# Designing a minibinder for a YtxH domain-containing protein

How does a small protein grip a helix whose nonpolar surface is edged with charge? The target, a YtxH domain-containing protein from Alistipes, offers a stripe of leucine, valine and alanine that runs between polar side chains and ends at a tryptophan. A partner must cover that stripe while accommodating its neighbours.

Target sequence: MNEKLNADKERLKADLSDTVQDVKEHVAAKAGQVKEQVVAKAGQVKESARQQAQQLKGQAKEQAGKVLDKTRELVDKASEKVKEW

Starting binder, with 75 residues and three helices: SNLPSPARKARILAMHENLRQATDEAKAVRTPGEHDRLTRSVERRKRKFPEIALTLNNINANARIMLDGYIAAAQ

Co-folded model of the target and the binder:
């Protein structure tokens, strides 16, 4: 009777210690996964912001090119008309 | 009957050539910052060309409509 109770207590202590260790390892692994996810998301946000900025610069350059092309066309037409004076 | 004098005609043509050269320089620039700066310089020169509008109005109404669009696009 007492030997069985002591054996059960020792087994329970070992099981609890194993459970505590498993929880520690699980928490550490999850913290590492969260850190990796945060770093990856920050990298994705930074790259998306860079791509959007490059797209806006490209659109602005294209609009400026259209203005310059129109300006050249109008100046050429105006010069041709003035030369006929 | 309201054609400009020969001296005024020569000045107008010189102003056109100056704007043409500035426009061509802006189109040739490859760095985005310098391109934007030169493009703004071209637009600024357009706003200083009221003589183009006056001269073209003396030619015909179609030239006036085109010049009005030119000035508006430069702003």
């Amino acid at each position: 009777m007492n030997e069985k109770l002591n054996a059960d207590k020792e087994r329970l202590k070992a099981d609890l210690s194993d459970t505590v260790q498993d929880v520690k390892e699980h928490v550490a692994a999850k913290a590492g996964q969260v850190k990796e996810q945060v770093v990856a998301k920050a990298g994705q946000v930074k790259e998306s912001a860079r791509q959007q900025a490059q797209q806006l610069k490209g659109q602005a350059k294209e609009q400026a090119g259209k203005v310059l092309d129109k300006t050249r066309e109008l100046v050429d037409k105006a010069s041709e008309k003035v030369k006929e004076w | 009957s309201n054609l400009p004098s020969p001296a005024r005609k020569a000045r107008i043509l010189a102003m056109h050539e100056n704007l043409r050269q500035a426009t061509d320089e802006a189109k040739a620039v490859r760095t985005p910052g310098e391109h934007d700066r030169l493009t703004r310089s071209v637009e600024r020169r357009k706003r200083k060309f009221p003589e183009i509008a006056l001269t073209l109005n003396n030619i015909n109404a179609n030239a006036r409509i085109m010049l009005d669009g030119y000035i508006a696009a430069a702003q």

Every structure and binding outcome here is a prediction, with no laboratory measurement behind it. Each candidate is made from the current lead, initially the starting binder, and compared with it.

## 1. D24E

What does D24E do in the binder's first helix?

It is predicted to diminish binding. D24 forms a salt bridge with target R72. Glutamate keeps the charge, so its extra length may be the difficulty, but the candidate has no reliable pose in which to check this.

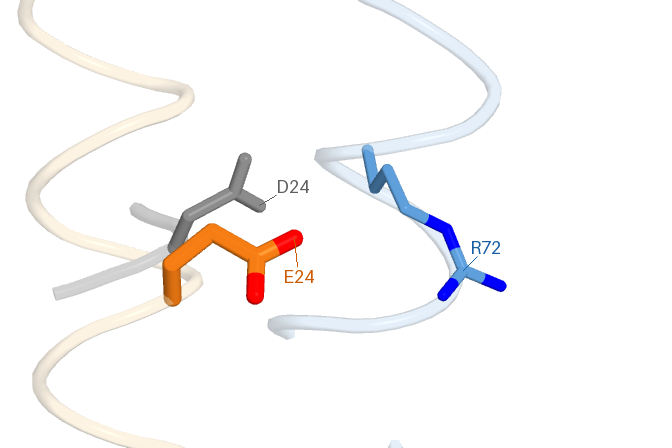
D24E near target R72, with the old side chain gray, the new one orange and the target residue blue. Only one of the repeated predictions is pictured each time, with dashes for its possible hydrogen bonds; a bond that most other predictions lack is treated as absent in the text.

## 2. K9L and K46L

How does the binder fare with K9L in helix 1 and K46L in helix 2?

The modelled interaction gets weaker. K9 lies against target V82 and K83 and hydrogen-bonds to the backbone of K83 and W85, while K46 touches and hydrogen-bonds to target T71. The new contacts are uncertain, but leucine side chains cannot supply those bonds. Either edit could be responsible.

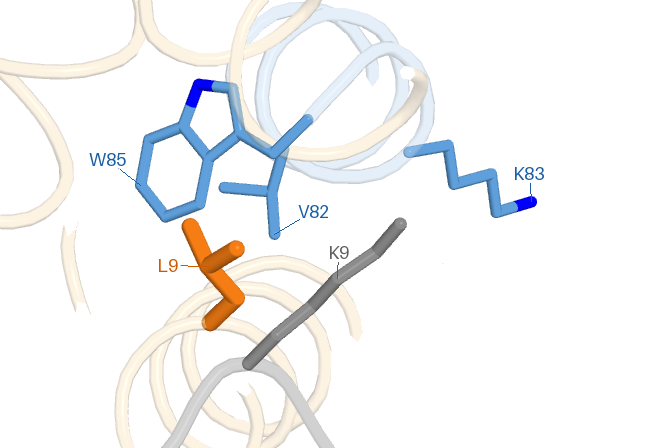
K9L overlaid on the earlier pose, with target V82, K83 and W85.

## 3. I12L

Does I12L, an exchange of isomers in helix 1, matter?

The candidate is less likely to bind, by the model. I12 nestles against target V82 and W85, whereas leucine's placement is unresolved. Both are nonpolar, which suggests that shape matters here.

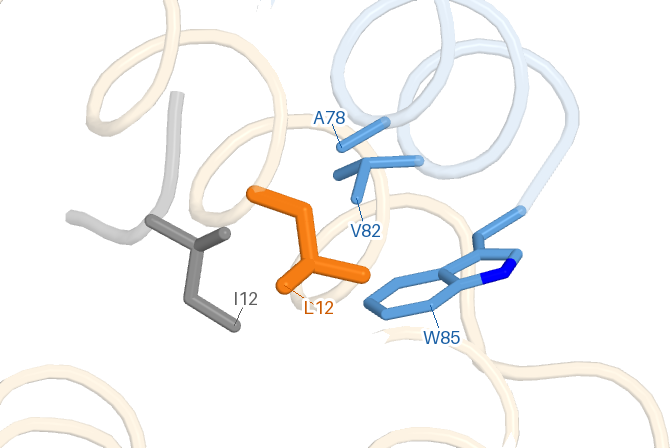
I12L on the earlier pose, beside target A78, V82 and W85.

## 4. L19G and R20V

What follows from pairing L19G with R20V in helix 1?

The pair is expected to reduce affinity. L19 covers target T71 and V75. R20 rests against target V75 and the like-charged R72, forms a salt bridge with D76 and hydrogen-bonds to S79. No dependable pose emerges, but lost packing, lost polar bonds and a helix loosened by glycine are all plausible costs.

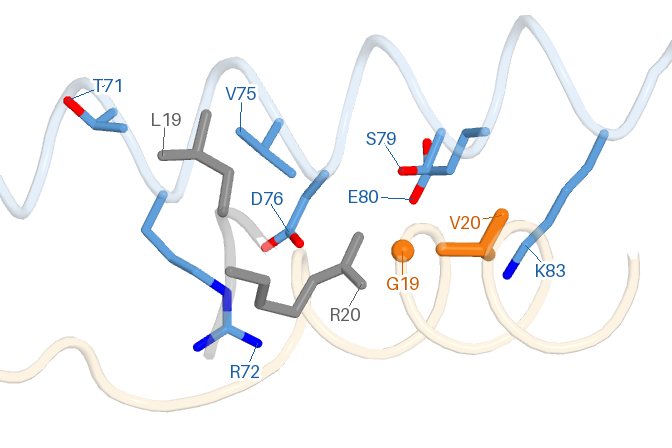
L19G and R20V on the earlier pose, with target residues including T71, R72, V75, D76 and S79.

## 5. D36E

What is the effect of D36E in helix 2?

Predicted binding is about the same, and the starting binder remains the current lead. D36 has no lasting target contact, so a similar side chain may change little, although the candidate's pose is uncertain.

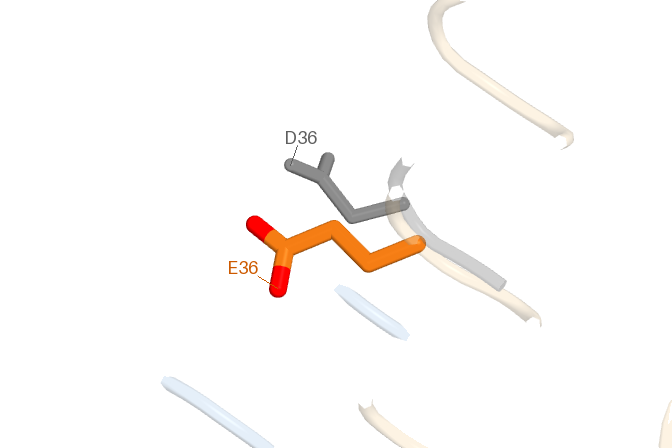
D36E, with no target residue close enough to draw.

## 6. L13H and H35N

How do L13H in helix 1 and H35N in helix 2 affect the binder?

Together they are predicted to diminish binding. L13 sits against target S79, V82 and K83, while H35 only grazes target A64 and L68. A more polar residue may suit the leucine's place poorly, but the complex is unresolved and the edits cannot be separated.

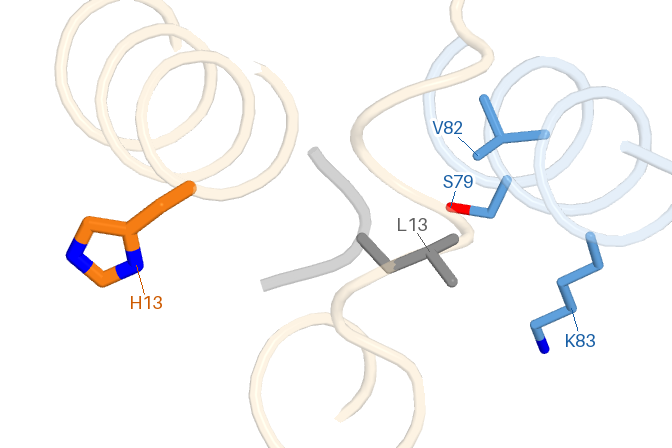
L13H overlaid on the earlier pose, near target S79, V82 and K83.

## 7. R20Y and T55W

What happens with two aromatic edits, R20Y in helix 1 and T55W in helix 3?

By the model, binding becomes less likely. Tyrosine cannot reproduce R20's salt bridge to target D76, a possible cost shared with the earlier valine. T55 has no regular target contact, but without a trustworthy pose, an effect of the bulky tryptophan cannot be excluded.

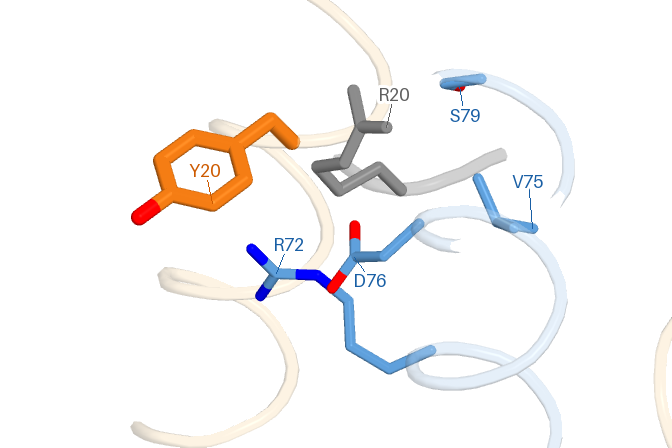
R20Y on the earlier pose, with target R72, V75, D76 and S79.

## 8. L13S and L56V

What comes of L13S in helix 1 combined with L56V in helix 3?

The modelled interaction weakens. Serine is probably too small and polar to replace L13 against target S79, V82 and K83. L56 has no consistent target partner in the current lead, though it might support the fold. The new contacts are unknown, and neither edit is isolated.

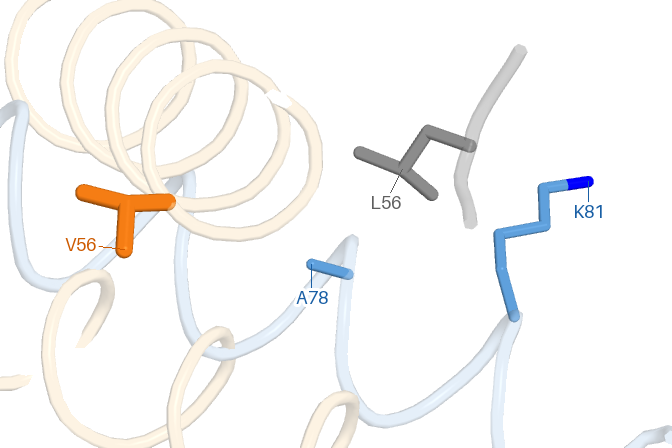
L56V on the earlier pose, near target A78 and K81.

## 9. T23V and R30K

How does the binder respond to T23V in helix 1 and R30K in the following loop?

These edits are predicted to boost binding, and both enter the current lead. V23 meets target L68 and T71 just as T23 does. Replacing a hydroxyl with a methyl preserves the branched shape and may better suit the target leucine. Neither R30 nor K30 holds a target contact, so valine is the likelier explanation, though it is never tested alone.

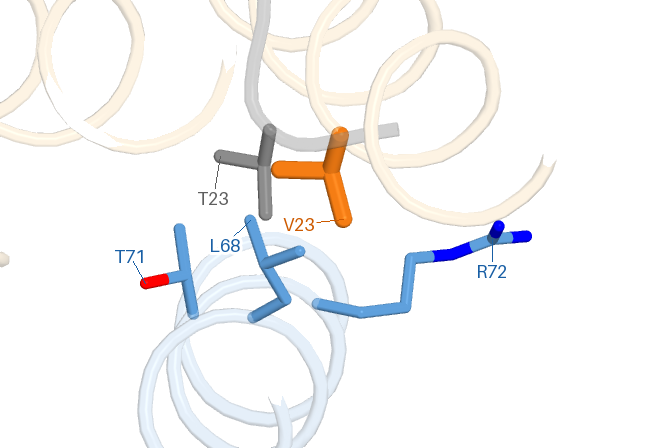
T23V beside target L68, T71 and R72.

## 10. N57D

Does adding a charge to helix 3 through N57D make a difference?

Expected affinity is essentially unchanged, and the edit is not kept. The pose moves, but neither side chain steadily engages the target, which may explain the tolerance.

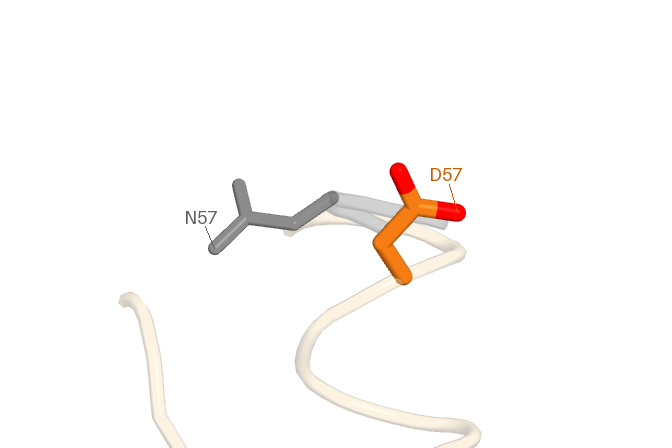
N57D with the old binder laid onto the new pose and no target residue in drawing range.

## 11. L3V and E43S

What do L3V in the opening loop and E43S in helix 2 do together?

They are expected to reduce affinity. In the current lead, L3 touches target W85 and E43 leans on target V67. Shortening either side chain could sacrifice packing, though the candidate cannot be placed well enough to tell.

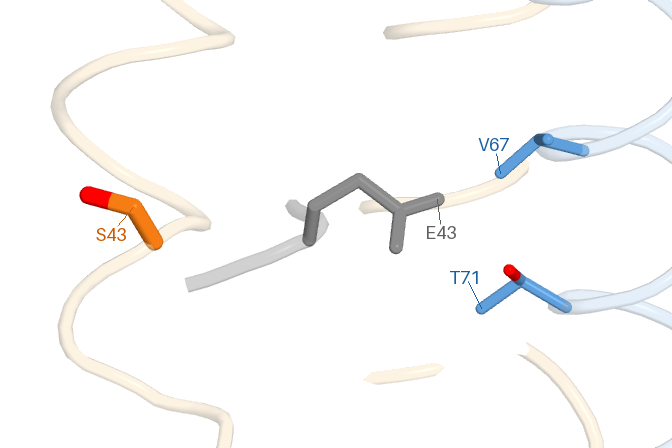
E43S overlaid on the earlier pose, with target V67 and T71.

## 12. Y70W

How does Y70W, a larger ring in helix 3, fare?

This candidate is less likely to bind, by the model. Y70 rests on target Q59. Tryptophan may fit that space poorly, but no reliable pose is available to confirm it.

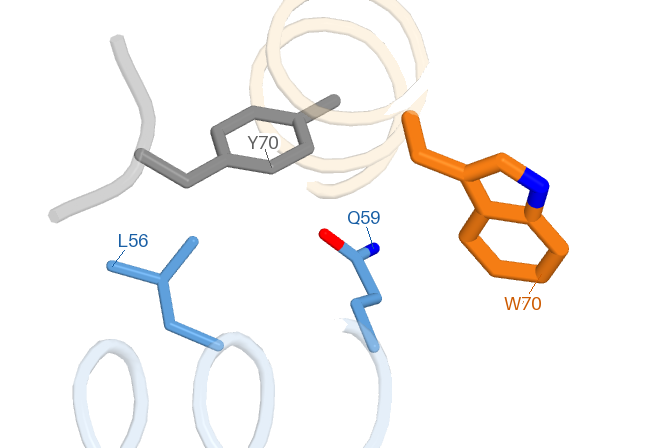
Y70W on the earlier pose, near target L56 and Q59.

## 13. K9Y

What does K9Y alone do in helix 1?

The modelled interaction gets much weaker. Lysine's flexible chain lies along target V82 and K83, and its amine reaches the backbone of K83 and W85. Tyrosine's contacts are undetermined, but a rigid, neutral ring probably cannot do both jobs. That reading also fits the candidate containing K9L.

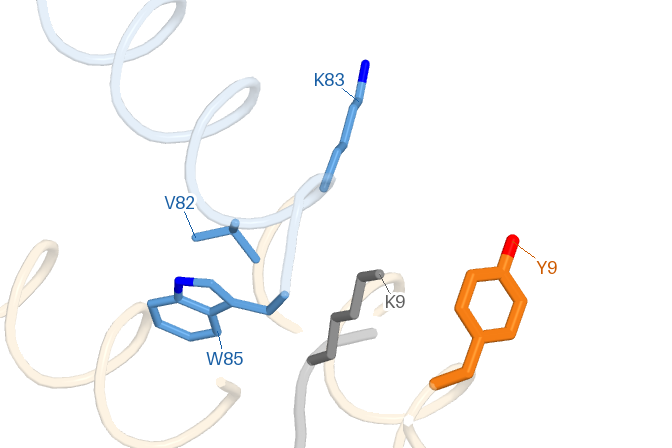
K9Y on the earlier pose, with target V82, K83 and W85.

## 14. I12M and H16D

What happens when helix 1 takes both I12M and H16D?

The combination is predicted to diminish binding sharply. I12 contacts target V82 and W85, while H16 covers target V75 and A78 and hydrogen-bonds to S79. Aspartate may bring charge onto a largely nonpolar patch, and methionine, like leucine, lacks isoleucine's shape. With the pose unsettled, their shares are unknown.

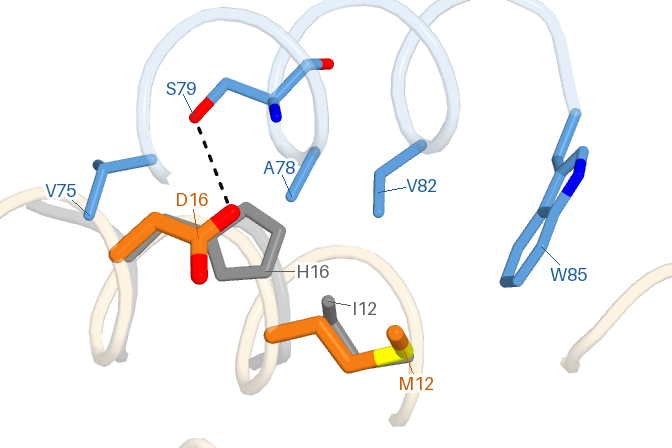
I12M and H16D with target V75, A78, S79, V82 and W85.

## 15. H16L and Y70R

How do H16L in helix 1 and Y70R in helix 3 compare with the current lead?

The candidate is about as likely to bind, by the model, and neither edit is retained. L16 touches target A78 and S79 without the hydrogen bond, and R70 gives up tyrosine's contact with target Q59. In the shifted pose, binder K9 and L56 gain packing against target W85, while L13 leaves target S79 and L56 leaves target L74. Gains and losses may cancel.

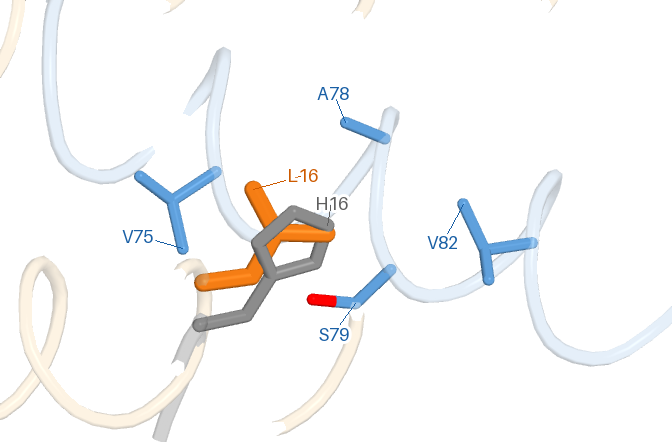
H16L beside target V75, A78, S79 and V82.

## 16. H35F

What is the effect of H35F in helix 2?

It is expected to enhance affinity greatly, and it joins the current lead. H35 only brushes target A64 and L68, and F35 has no persistent target contact, so direct contacts do not explain the gain.

The pose changes, however. In helix 3, I59 now meets target L68 and T71, and N62 meets target A64. Binder K46 and L56 lose their packing against target T71 and L74, respectively. Phenylalanine may act indirectly, by altering how the binder's helices sit together.

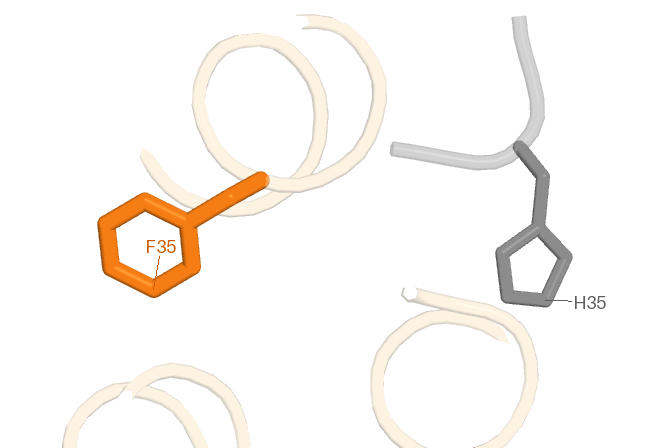
H35F with the old binder laid onto the new pose and no target residue near enough to show.

## 17. D68A

Does removing a charge from helix 3 through D68A matter?

The modelled interaction holds about steady, so the current lead stands. Both aspartate and alanine merely skim target K57, suggesting that this charge contributes little.

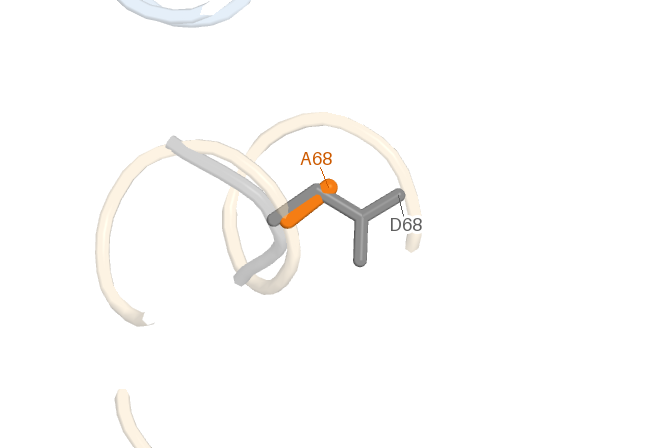
D68A, with no target residue close enough to draw.

## The resulting design and what the target asks of it

The best design carries T23V, R30K and H35F, and is predicted to bind far better than the starting binder.

Final sequence: SNLPSPARKARILAMHENLRQAVDEAKAVKTPGEFDRLTRSVERRKRKFPEIALTLNNINANARIMLDGYIAAAQ

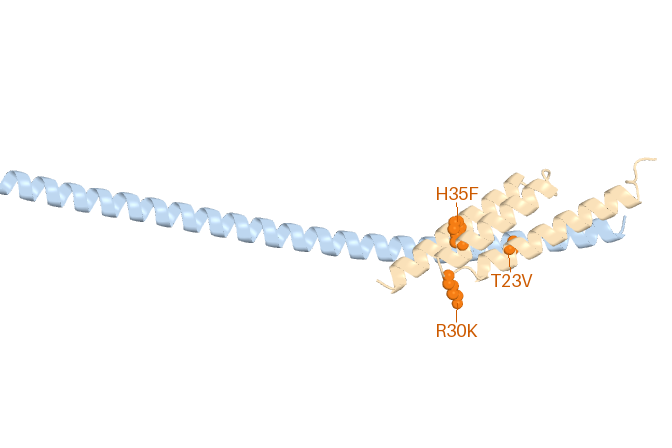
The final complex, with the target pale blue, the binder pale orange and side chains that differ from the start as orange spheres.

The predictions favor a largely nonpolar face on binder helix 1. I12 and L13 flank target V82, H16 and L19 cover target V75, and V23 and A26 meet target L68. Polar side chains secure the edges: K9 bonds to the target's terminal backbone, while R20, D24 and K27 pair with target D76, R72 and D69, respectively.

Helix 3 extends the interface, with I59, N62, I65, M66, Y70 and A72 lying along the target from T71 back to Q54. Phenylalanine is strongly favored at binder position 35, apparently for an indirect role.

The predictions argue against tyrosine at binder position 9, and even against the conservative edits I12L, D24E and Y70W. Paired edits suggest, less firmly, avoiding polar residues at 13, negative charge at 16 and loss of arginine at 20. Overall, they favor closely fitted nonpolar side chains along the target's stripe, bordered by charged ones of suitable reach.